A nanobody against a Streptomyces GntR-type protein

The target is a Streptomyces protein with a GntR-type helix-turn-helix domain, a fold common among bacterial transcription regulators. The site comprises short strands and neighbouring loops, mostly toward the C-terminal end of the chain.

Target sequence: MIEIDRDSITPMYVQLASALRERIRRGEIPVGRRIPSHYELEQETGGAVSRRTIKSAIEVLATEGIVQGVQGKGVFVIALPEHPPADPSEGDESAD

Starting nanobody: EVQLVESGGGLVQAGGSLRLSCVASGISIKNDIMAWYRQPPGNERDWVATITTKFKNYADSVKGRFTVSRDNAKNTLYLQMNSLEPEDTATYYCWDLTNDIWGQGTLVTVSS

Computed backbone of the complex, before any changes:
């Protein structure tokens, strides 16, 4: 279950990316495994996030080299993240 | 017809080096997500390294000692393993994640 805070100044896609990154770092989704699909992520957030928000969250992780999409198969974990950032809402351009 | 074949494994003393090769046939690996995994005796396969067109990534246990690379002209993935430790003893597998194809594995034994 992923909790999204709609009242936070942190954008929802950043919150989702941070939740997924933490799962990966902790070994809950091992390298070589698929992350939850868009449909599954909608269910895990209780419908709080749009498909566009999910896509943006995945793009953050892909830019960091943590995940990569494989056509027809889904999005896969390809590396463990290093240390989590101190504040995932920090204004860095790497999120896009 | 499509296969990955690992080679280069063997017995080596602690502190030694080995270079593993994974030769692909029937596909080009040039743009694929390629990885090395290892399976220590009696344990599950563990991730070792991943290479994409943009990134090389390593498990913490091998950072600084192992280097993944690929030679597109030879359609071959490599793993250079330096400063080997007994804990590195395992069967090493290459994996084309993009096409979901595994090699047969090559055994590395590191003796103290």
């Amino acid at each position: 279950m992923i909790e999204i805070d709609r009242d936070s100044i942190t954008p929802m896609y950043v919150q989702l990316a941070s939740a997924l990154r933490e799962r990966i770092r902790r070994g809950e989704i091992p390298v070589g495994r698929r992350i939850p699909s868009h449909y599954e992520l909608e269910q895990e957030t209780g419908g709080a996030v749009s498909r566009r928000t999910i896509k943006s969250a995945i793009e953050v992780l892909a830019t960091e080299g943590i995940v990569q999409g494989v056509q027809g198969k889904g999005v896969f974990v390809i590396a463990l993240p290093e240390h989590p950032p101190a504040d995932p809402s920090e204004g860095d351009e790497s999120a896009d | 017809e499509v296969q990955l074949v690992e080679s280069g494994g063997g017995l080596v003393q602690a502190g030694g080096s080995l270079r593993l090769s994974c030769v692909a046939s029937g596909i080009s690996i040039k743009n694929d997500i390629m990885a090395w995994y290892r399976q220590p005796p009696g344990n599950e396969r563990d991730w070792v390294a991943t290479i994409t067109t943009k990134f090389k990534n390593y498990a913490d246990s091998v950072k600084g000692r192992f280097t993944v690379s690929r030679d597109n002209a030879k359609n071959t993935l490599y793993l250079q393993m330096n400063s080997l430790e007994p804990e590195d003893t395992a069967t090493y597998y290459c994996w084309d994640l993009t096409n979901d194809i595994w090699g047969q594995g090559t055994l590395v034994t590191v003796s103290s």

Numbering runs sequentially along each chain and follows no antibody scheme. All structures and effects here are computed, and none has been confirmed by experiment.

At the start, binder Trp47 lies against target Val31, Ala79 and Leu80, while the binder's CDR3 loop meets target Gly32, Lys73 and Phe76. This design is the first baseline, and a variant replaces the baseline only when it is predicted to bind better.

The first trial is Trp95→Lys in CDR3, where the tryptophan rests against target Gly32. With this substitution in place, predicted binding falls steeply, and it is dropped. The lysine variant has no reliable placement on the target. Glycine leaves its backbone exposed, and a flat ring probably covers that surface better than a flexible, charged chain.

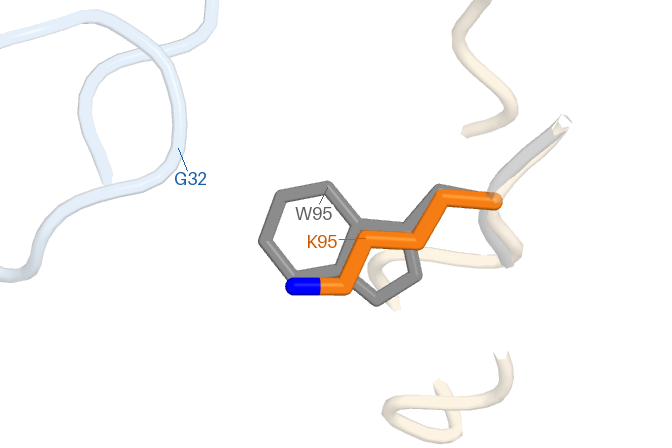
Trp95→Lys beside target Gly32, with the old side chain gray, the new one orange and target residues blue. The close-ups each come from a single predicted structure, whose polar contacts are dashed; the text follows the consensus of the predictions, so the two can differ.

Binder Leu97, also in CDR3, touches target Gly32 and Phe76. Were the binder to take on Leu97→Phe, the predicted result would be a large loss of binding. No dependable complex emerges. Both residues are hydrophobic, so the ring may simply be too bulky for the space.

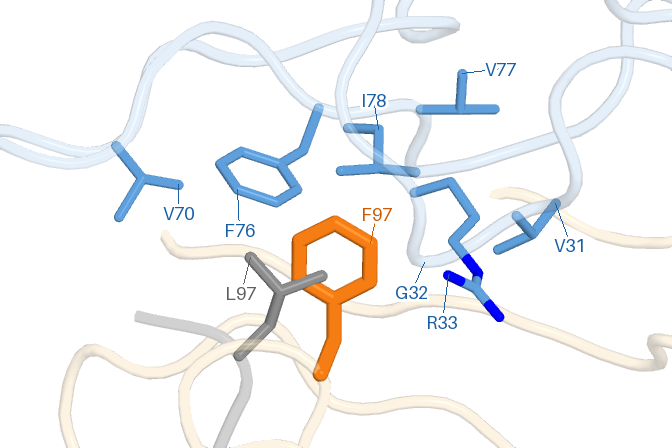
Leu97→Phe among target residues including Gly32, Val70, Phe76 and Ile78.

Thr53→Lys alters a CDR2 residue with no lasting target contact. Binding is examined for this variant, and the prediction is parity with the baseline, which stays. The lysine finds no partner either, which likely explains the indifference.

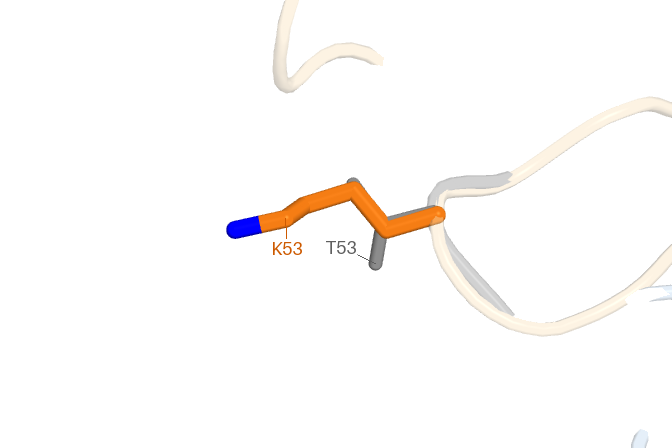
Thr53→Lys, with no target residue near enough to be drawn.

Asn99→Pro replaces a CDR3 residue that only grazes target Lys73. With proline in place, predicted binding drops sharply. The variant's position on the target is uncertain. Proline restricts the backbone and removes an amide hydrogen, so the cost may lie in the shape of the loop.

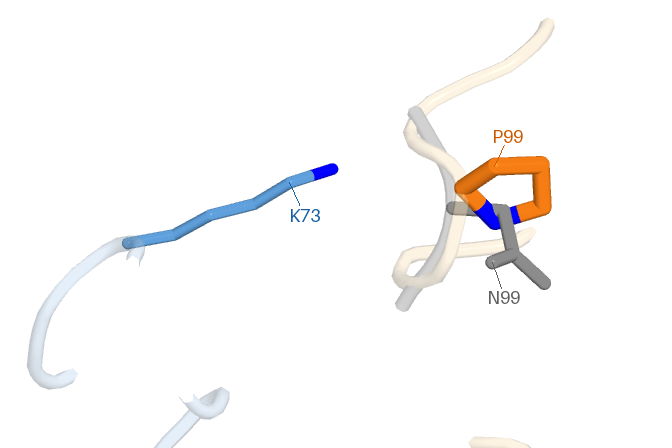
Asn99→Pro near target Lys73.

The next trial is Ile33→Arg + Asp100→Ser. Binder Ile33, in CDR1, lies against target Gln68 and Ile78, while Asp100, in CDR3, has no steady contact. Were the binder to take on both, the expected result would be much weaker binding. No convincing arrangement is found. A charge against target Ile78 is a plausible cause, but the two effects cannot be separated.

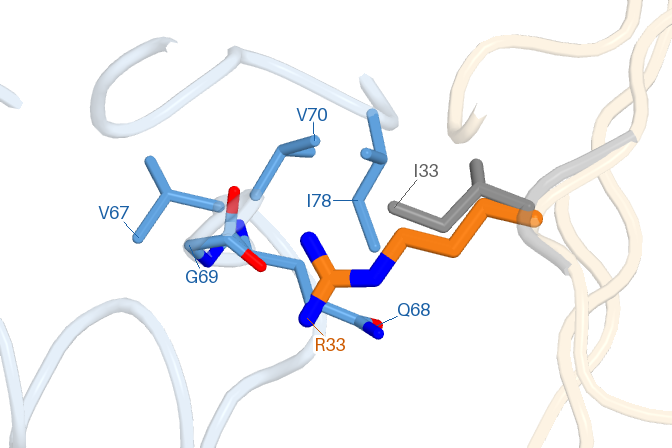
Ile33→Arg beside target residues including Gln68, Val70 and Ile78.

In Thr52→Asp + Asn99→Gly, the CDR2 threonine brushes target Gln68 and Ile78, and the asparagine brushes target Lys73. The computed result for this pair is a heavy loss relative to the baseline. The binder is no longer placed with confidence. A carboxylate beside a hydrophobic residue could be responsible, as could a loop loosened by glycine.

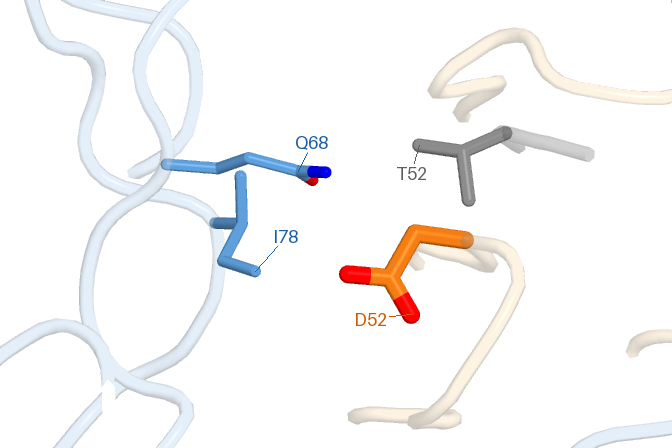
Thr52→Asp near target Gln68 and Ile78.

Leu97→Tyr + Thr98→Lys changes the leucine at target Gly32 and Phe76, along with a neighbour that makes a backbone hydrogen bond to target Lys73. With both in place, predicted binding falls far. No trustworthy complex results. The tyrosine may crowd the site as phenylalanine seems to, though a new lysine near target Lys73 could also be repelled.

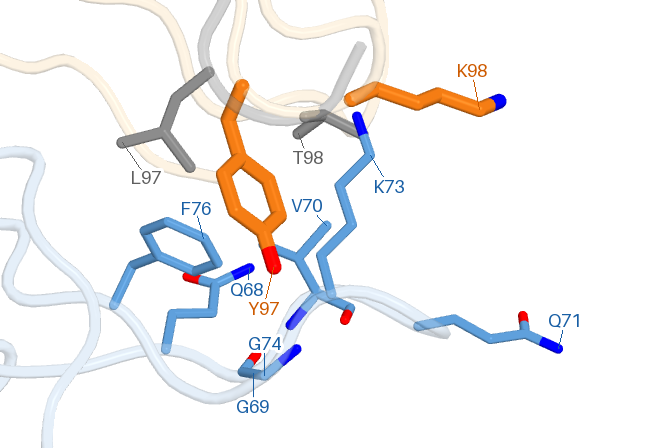
Leu97→Tyr + Thr98→Lys near target residues including Val70, Lys73 and Phe76.

Leu97→Ile, on the still unchanged starting design, again replaces the residue touching target Gly32 and Phe76. Here the predicted result would be an improvement in binding, and the variant becomes the baseline. Isoleucine keeps both partners as the binder shifts, bringing binder Thr52 against target Ile78 and parting binder Phe55 from target Glu64. Branching closer to the backbone may fit this spot better without adding bulk.

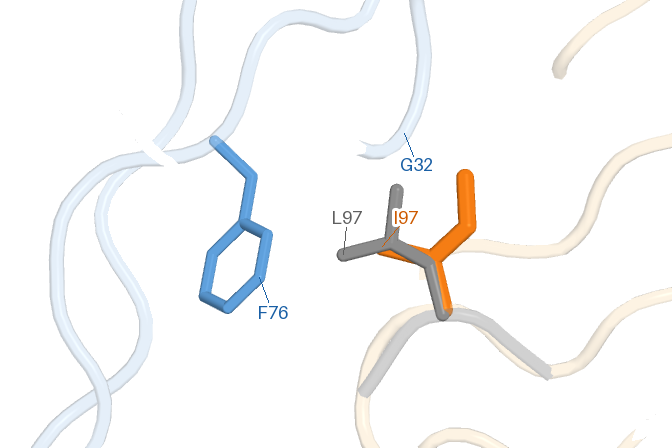
Leu97→Ile with target Gly32 and Phe76.

Ile97→Gln replaces that isoleucine, still against target Gly32 and Phe76. Binding is examined for the glutamine variant, and the prediction is a large loss relative to the baseline. Its placement is unreliable. A longer chain ending in an amide probably suits this close, largely nonpolar spot poorly.

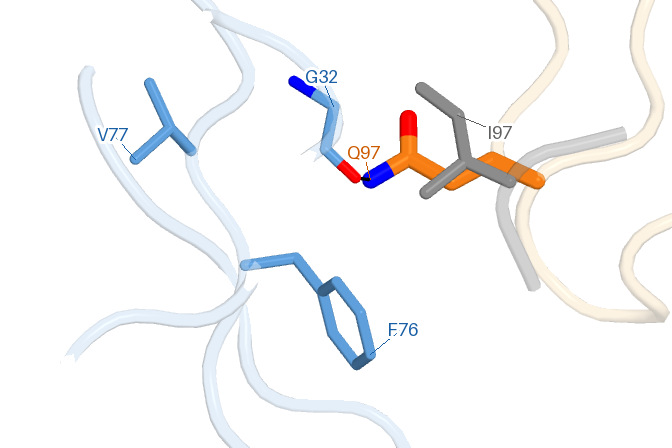
Ile97→Gln beside target Gly32, Phe76 and Val77.

Ile97→Asp tests the same contact with target Gly32 and Phe76. With aspartate in place, predicted binding again falls steeply, and isoleucine stays. No credible complex forms. Aspartate is compact, so the likelier problem is the cost of stripping water from a charge beside an aromatic ring.

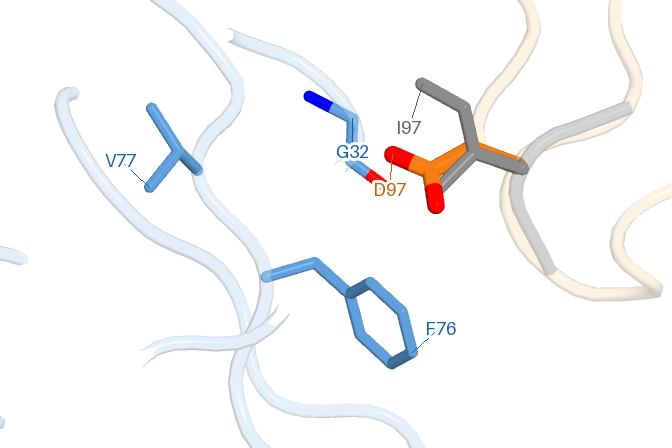
Ile97→Asp beside target Gly32, Phe76 and Val77.

Ile51→Asn concerns a CDR2 residue without a steady target contact. Were the binder to adopt it, the expected result would be essentially no change in binding, so it is not kept. The asparagine also stays clear of the target, which may be why its polarity matters little.

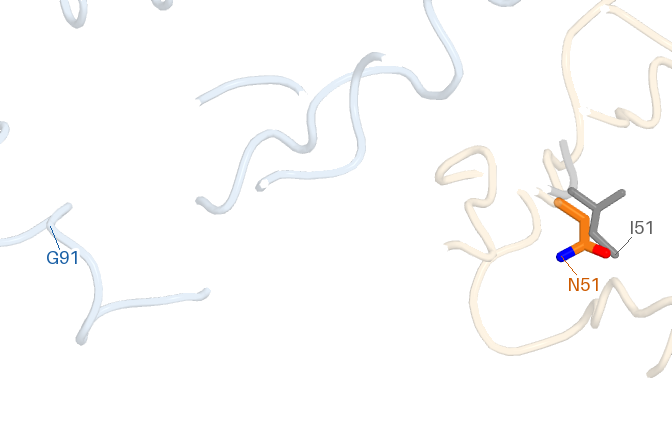
Ile51→Asn with target Gly91.

Ile33→Phe + Ile51→Leu pairs the residue lying on target Gln68 and Ile78 with that same unengaged position. The computed result is parity with the baseline, which stands. The phenylalanine keeps both contacts and reaches target Val70, while the leucine makes none. As the binder shifts, its Thr53 hydrogen bonds to target Gln68, its Lys54 meets the same residue, and its Phe55 meets target Ile78. Additional contacts evidently need not improve a prediction.

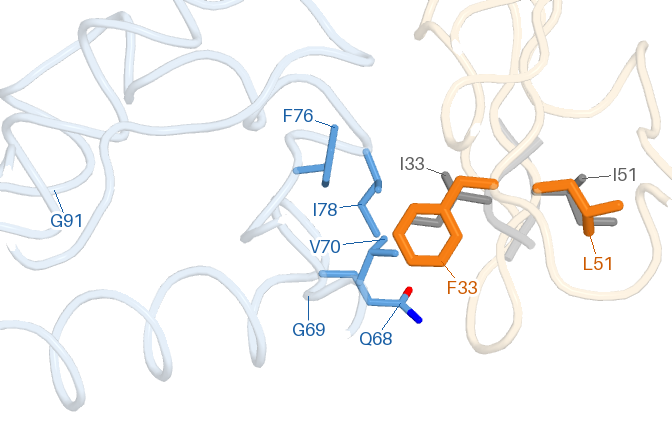
Ile33→Phe + Ile51→Leu with target residues including Gln68, Val70, Ile78 and Gly91.

Lys54→Glu reverses the charge of a CDR2 residue whose backbone hydrogen bonds to the backbone of target Ser89. With glutamate in place, predicted binding rises, and this variant becomes the baseline. The hydrogen bond is gone, and the glutamate only skims target Pro88 and Gly91. These contacts do not explain the gain, especially as this tail of the target is itself acidic.

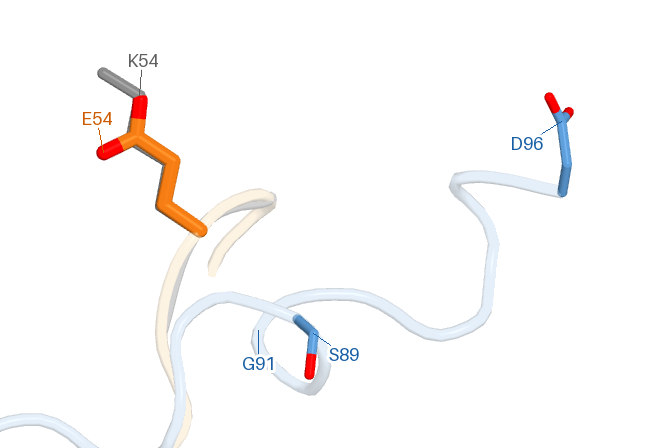
Lys54→Glu near target Ser89, Gly91 and Asp96.

Tyr58→Phe removes a hydroxyl from a CDR2 residue that has no persistent target contact. The predicted result would be about the same binding, so tyrosine remains. The binder moves, but the phenylalanine gains no partner, suggesting that the hydroxyl contributes little to the interface.

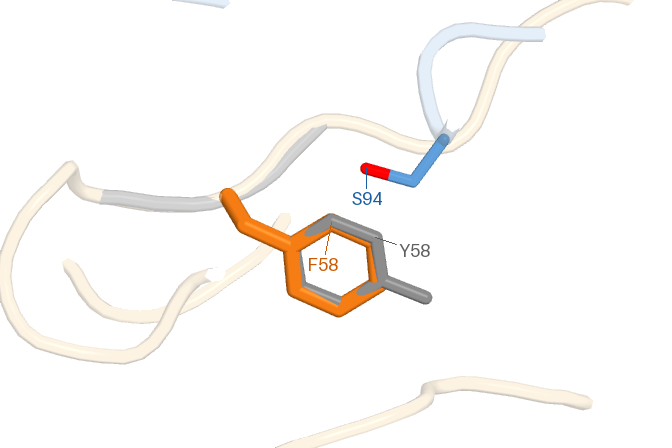
Tyr58→Phe with target Ser94.

Glu54→Gln neutralizes the residue that skims target Pro88 and Gly91. Binding is examined for this variant, and the prediction is level with the baseline, which keeps glutamate. The binder shifts, and the glutamine holds no steady contact. The earlier gain therefore seems not to require a negative charge and may owe more to removing lysine.

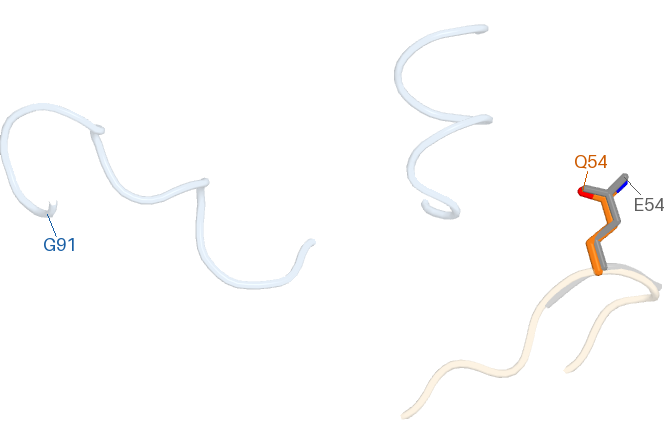
Glu54→Gln near target Gly91.

In Asn57→Arg + Thr98→Asn, the CDR2 asparagine touches target Ala79 and the threonine makes its backbone hydrogen bond to target Lys73. With both in place, predicted binding stays level, and neither is carried forward. The binder shifts while keeping both interactions, and its Asn98 also meets target Val70. The arginine forms no salt bridge, which may be why its charge brings no evident benefit.

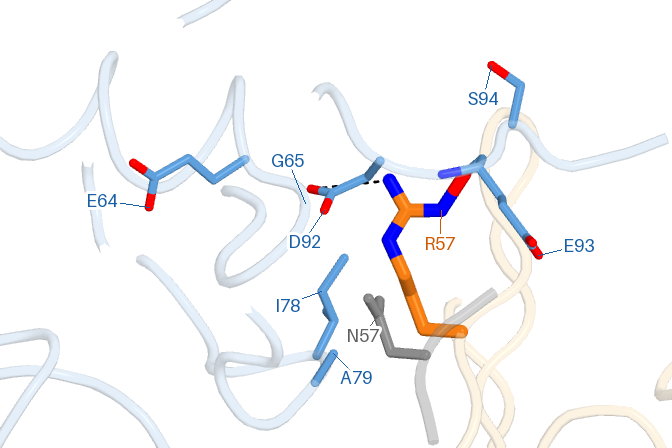
Asn57→Arg among target residues including Glu64, Ile78, Ala79 and Asp92.

Asn57→Lys + Ile97→Thr changes the residue on target Ala79 and the one on target Gly32 and Phe76. Were the binder to take on both, the predicted result would be better binding, and the pair is kept. Binder Lys57 lies along target Gly65, Ile78 and Ala79, while Thr97 retains only Gly32.

The binder also resettles. Its Ile33 trades target Gln68 for Phe76, its Phe55 leaves target Gly65, its Thr98 exchanges the hydrogen bond to target Lys73 for a packing contact, and its Asp100 gains a salt bridge with target Arg33. Lysine's methylene groups may supply useful surface, and threonine preserves isoleucine's branching in a smaller form, but neither can be credited alone.

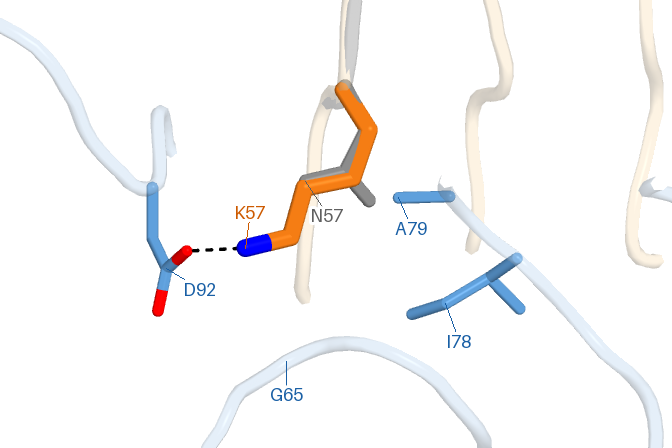
Asn57→Lys with target Gly65, Ile78, Ala79 and Asp92.

This variant is the best of the run. It differs from the start by Lys54→Glu + Asn57→Lys + Leu97→Thr, and is predicted to bind far better, with a confidently modelled interface.

Final nanobody: EVQLVESGGGLVQAGGSLRLSCVASGISIKNDIMAWYRQPPGNERDWVATITTEFKKYADSVKGRFTVSRDNAKNTLYLQMNSLEPEDTATYYCWDTTNDIWGQGTLVTVSS

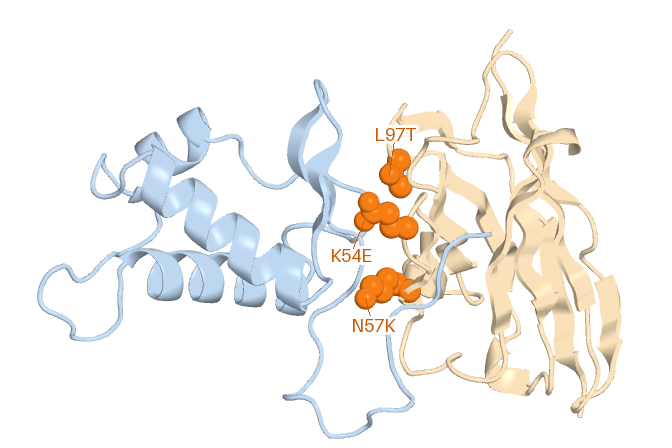
The final complex, with the target pale blue, the binder pale orange and the side chains that differ from the start as orange spheres.

The predictions favor a binder that covers the target's nonpolar surface with well-fitted side chains. Binder Trp95 covers target Gly32 and Arg33, and binder Ile33 covers target Val70, Phe76 and Ile78, where phenylalanine also appears tolerated. Position 97 does best with a compact, uncharged residue branched near the backbone: isoleucine, or threonine when paired with Lys57. Glutamate or glutamine is preferred to lysine at 54, while 51, 53 and 58 accept the changes tried.

Other contacts persist throughout the kept designs but are never tested by substitution. Binder Trp47 rests on target Val31, Ala79 and Leu80, binder Tyr37 and Thr50 hydrogen bond to the backbone of target Val31 and Ile78 respectively, and binder Lys63 pairs with target Glu82. In the final model, binder Thr52, Asn99 and Asp100 add polar links to target Gln68, Lys73 and Arg33 respectively.

The predictions disfavor lysine at binder position 95, proline at 99, and phenylalanine, glutamine or aspartate at 97. Ile33→Arg + Asp100→Ser, Thr52→Asp + Asn99→Gly and Leu97→Tyr + Thr98→Lys are also best avoided, although each is judged only as a pair.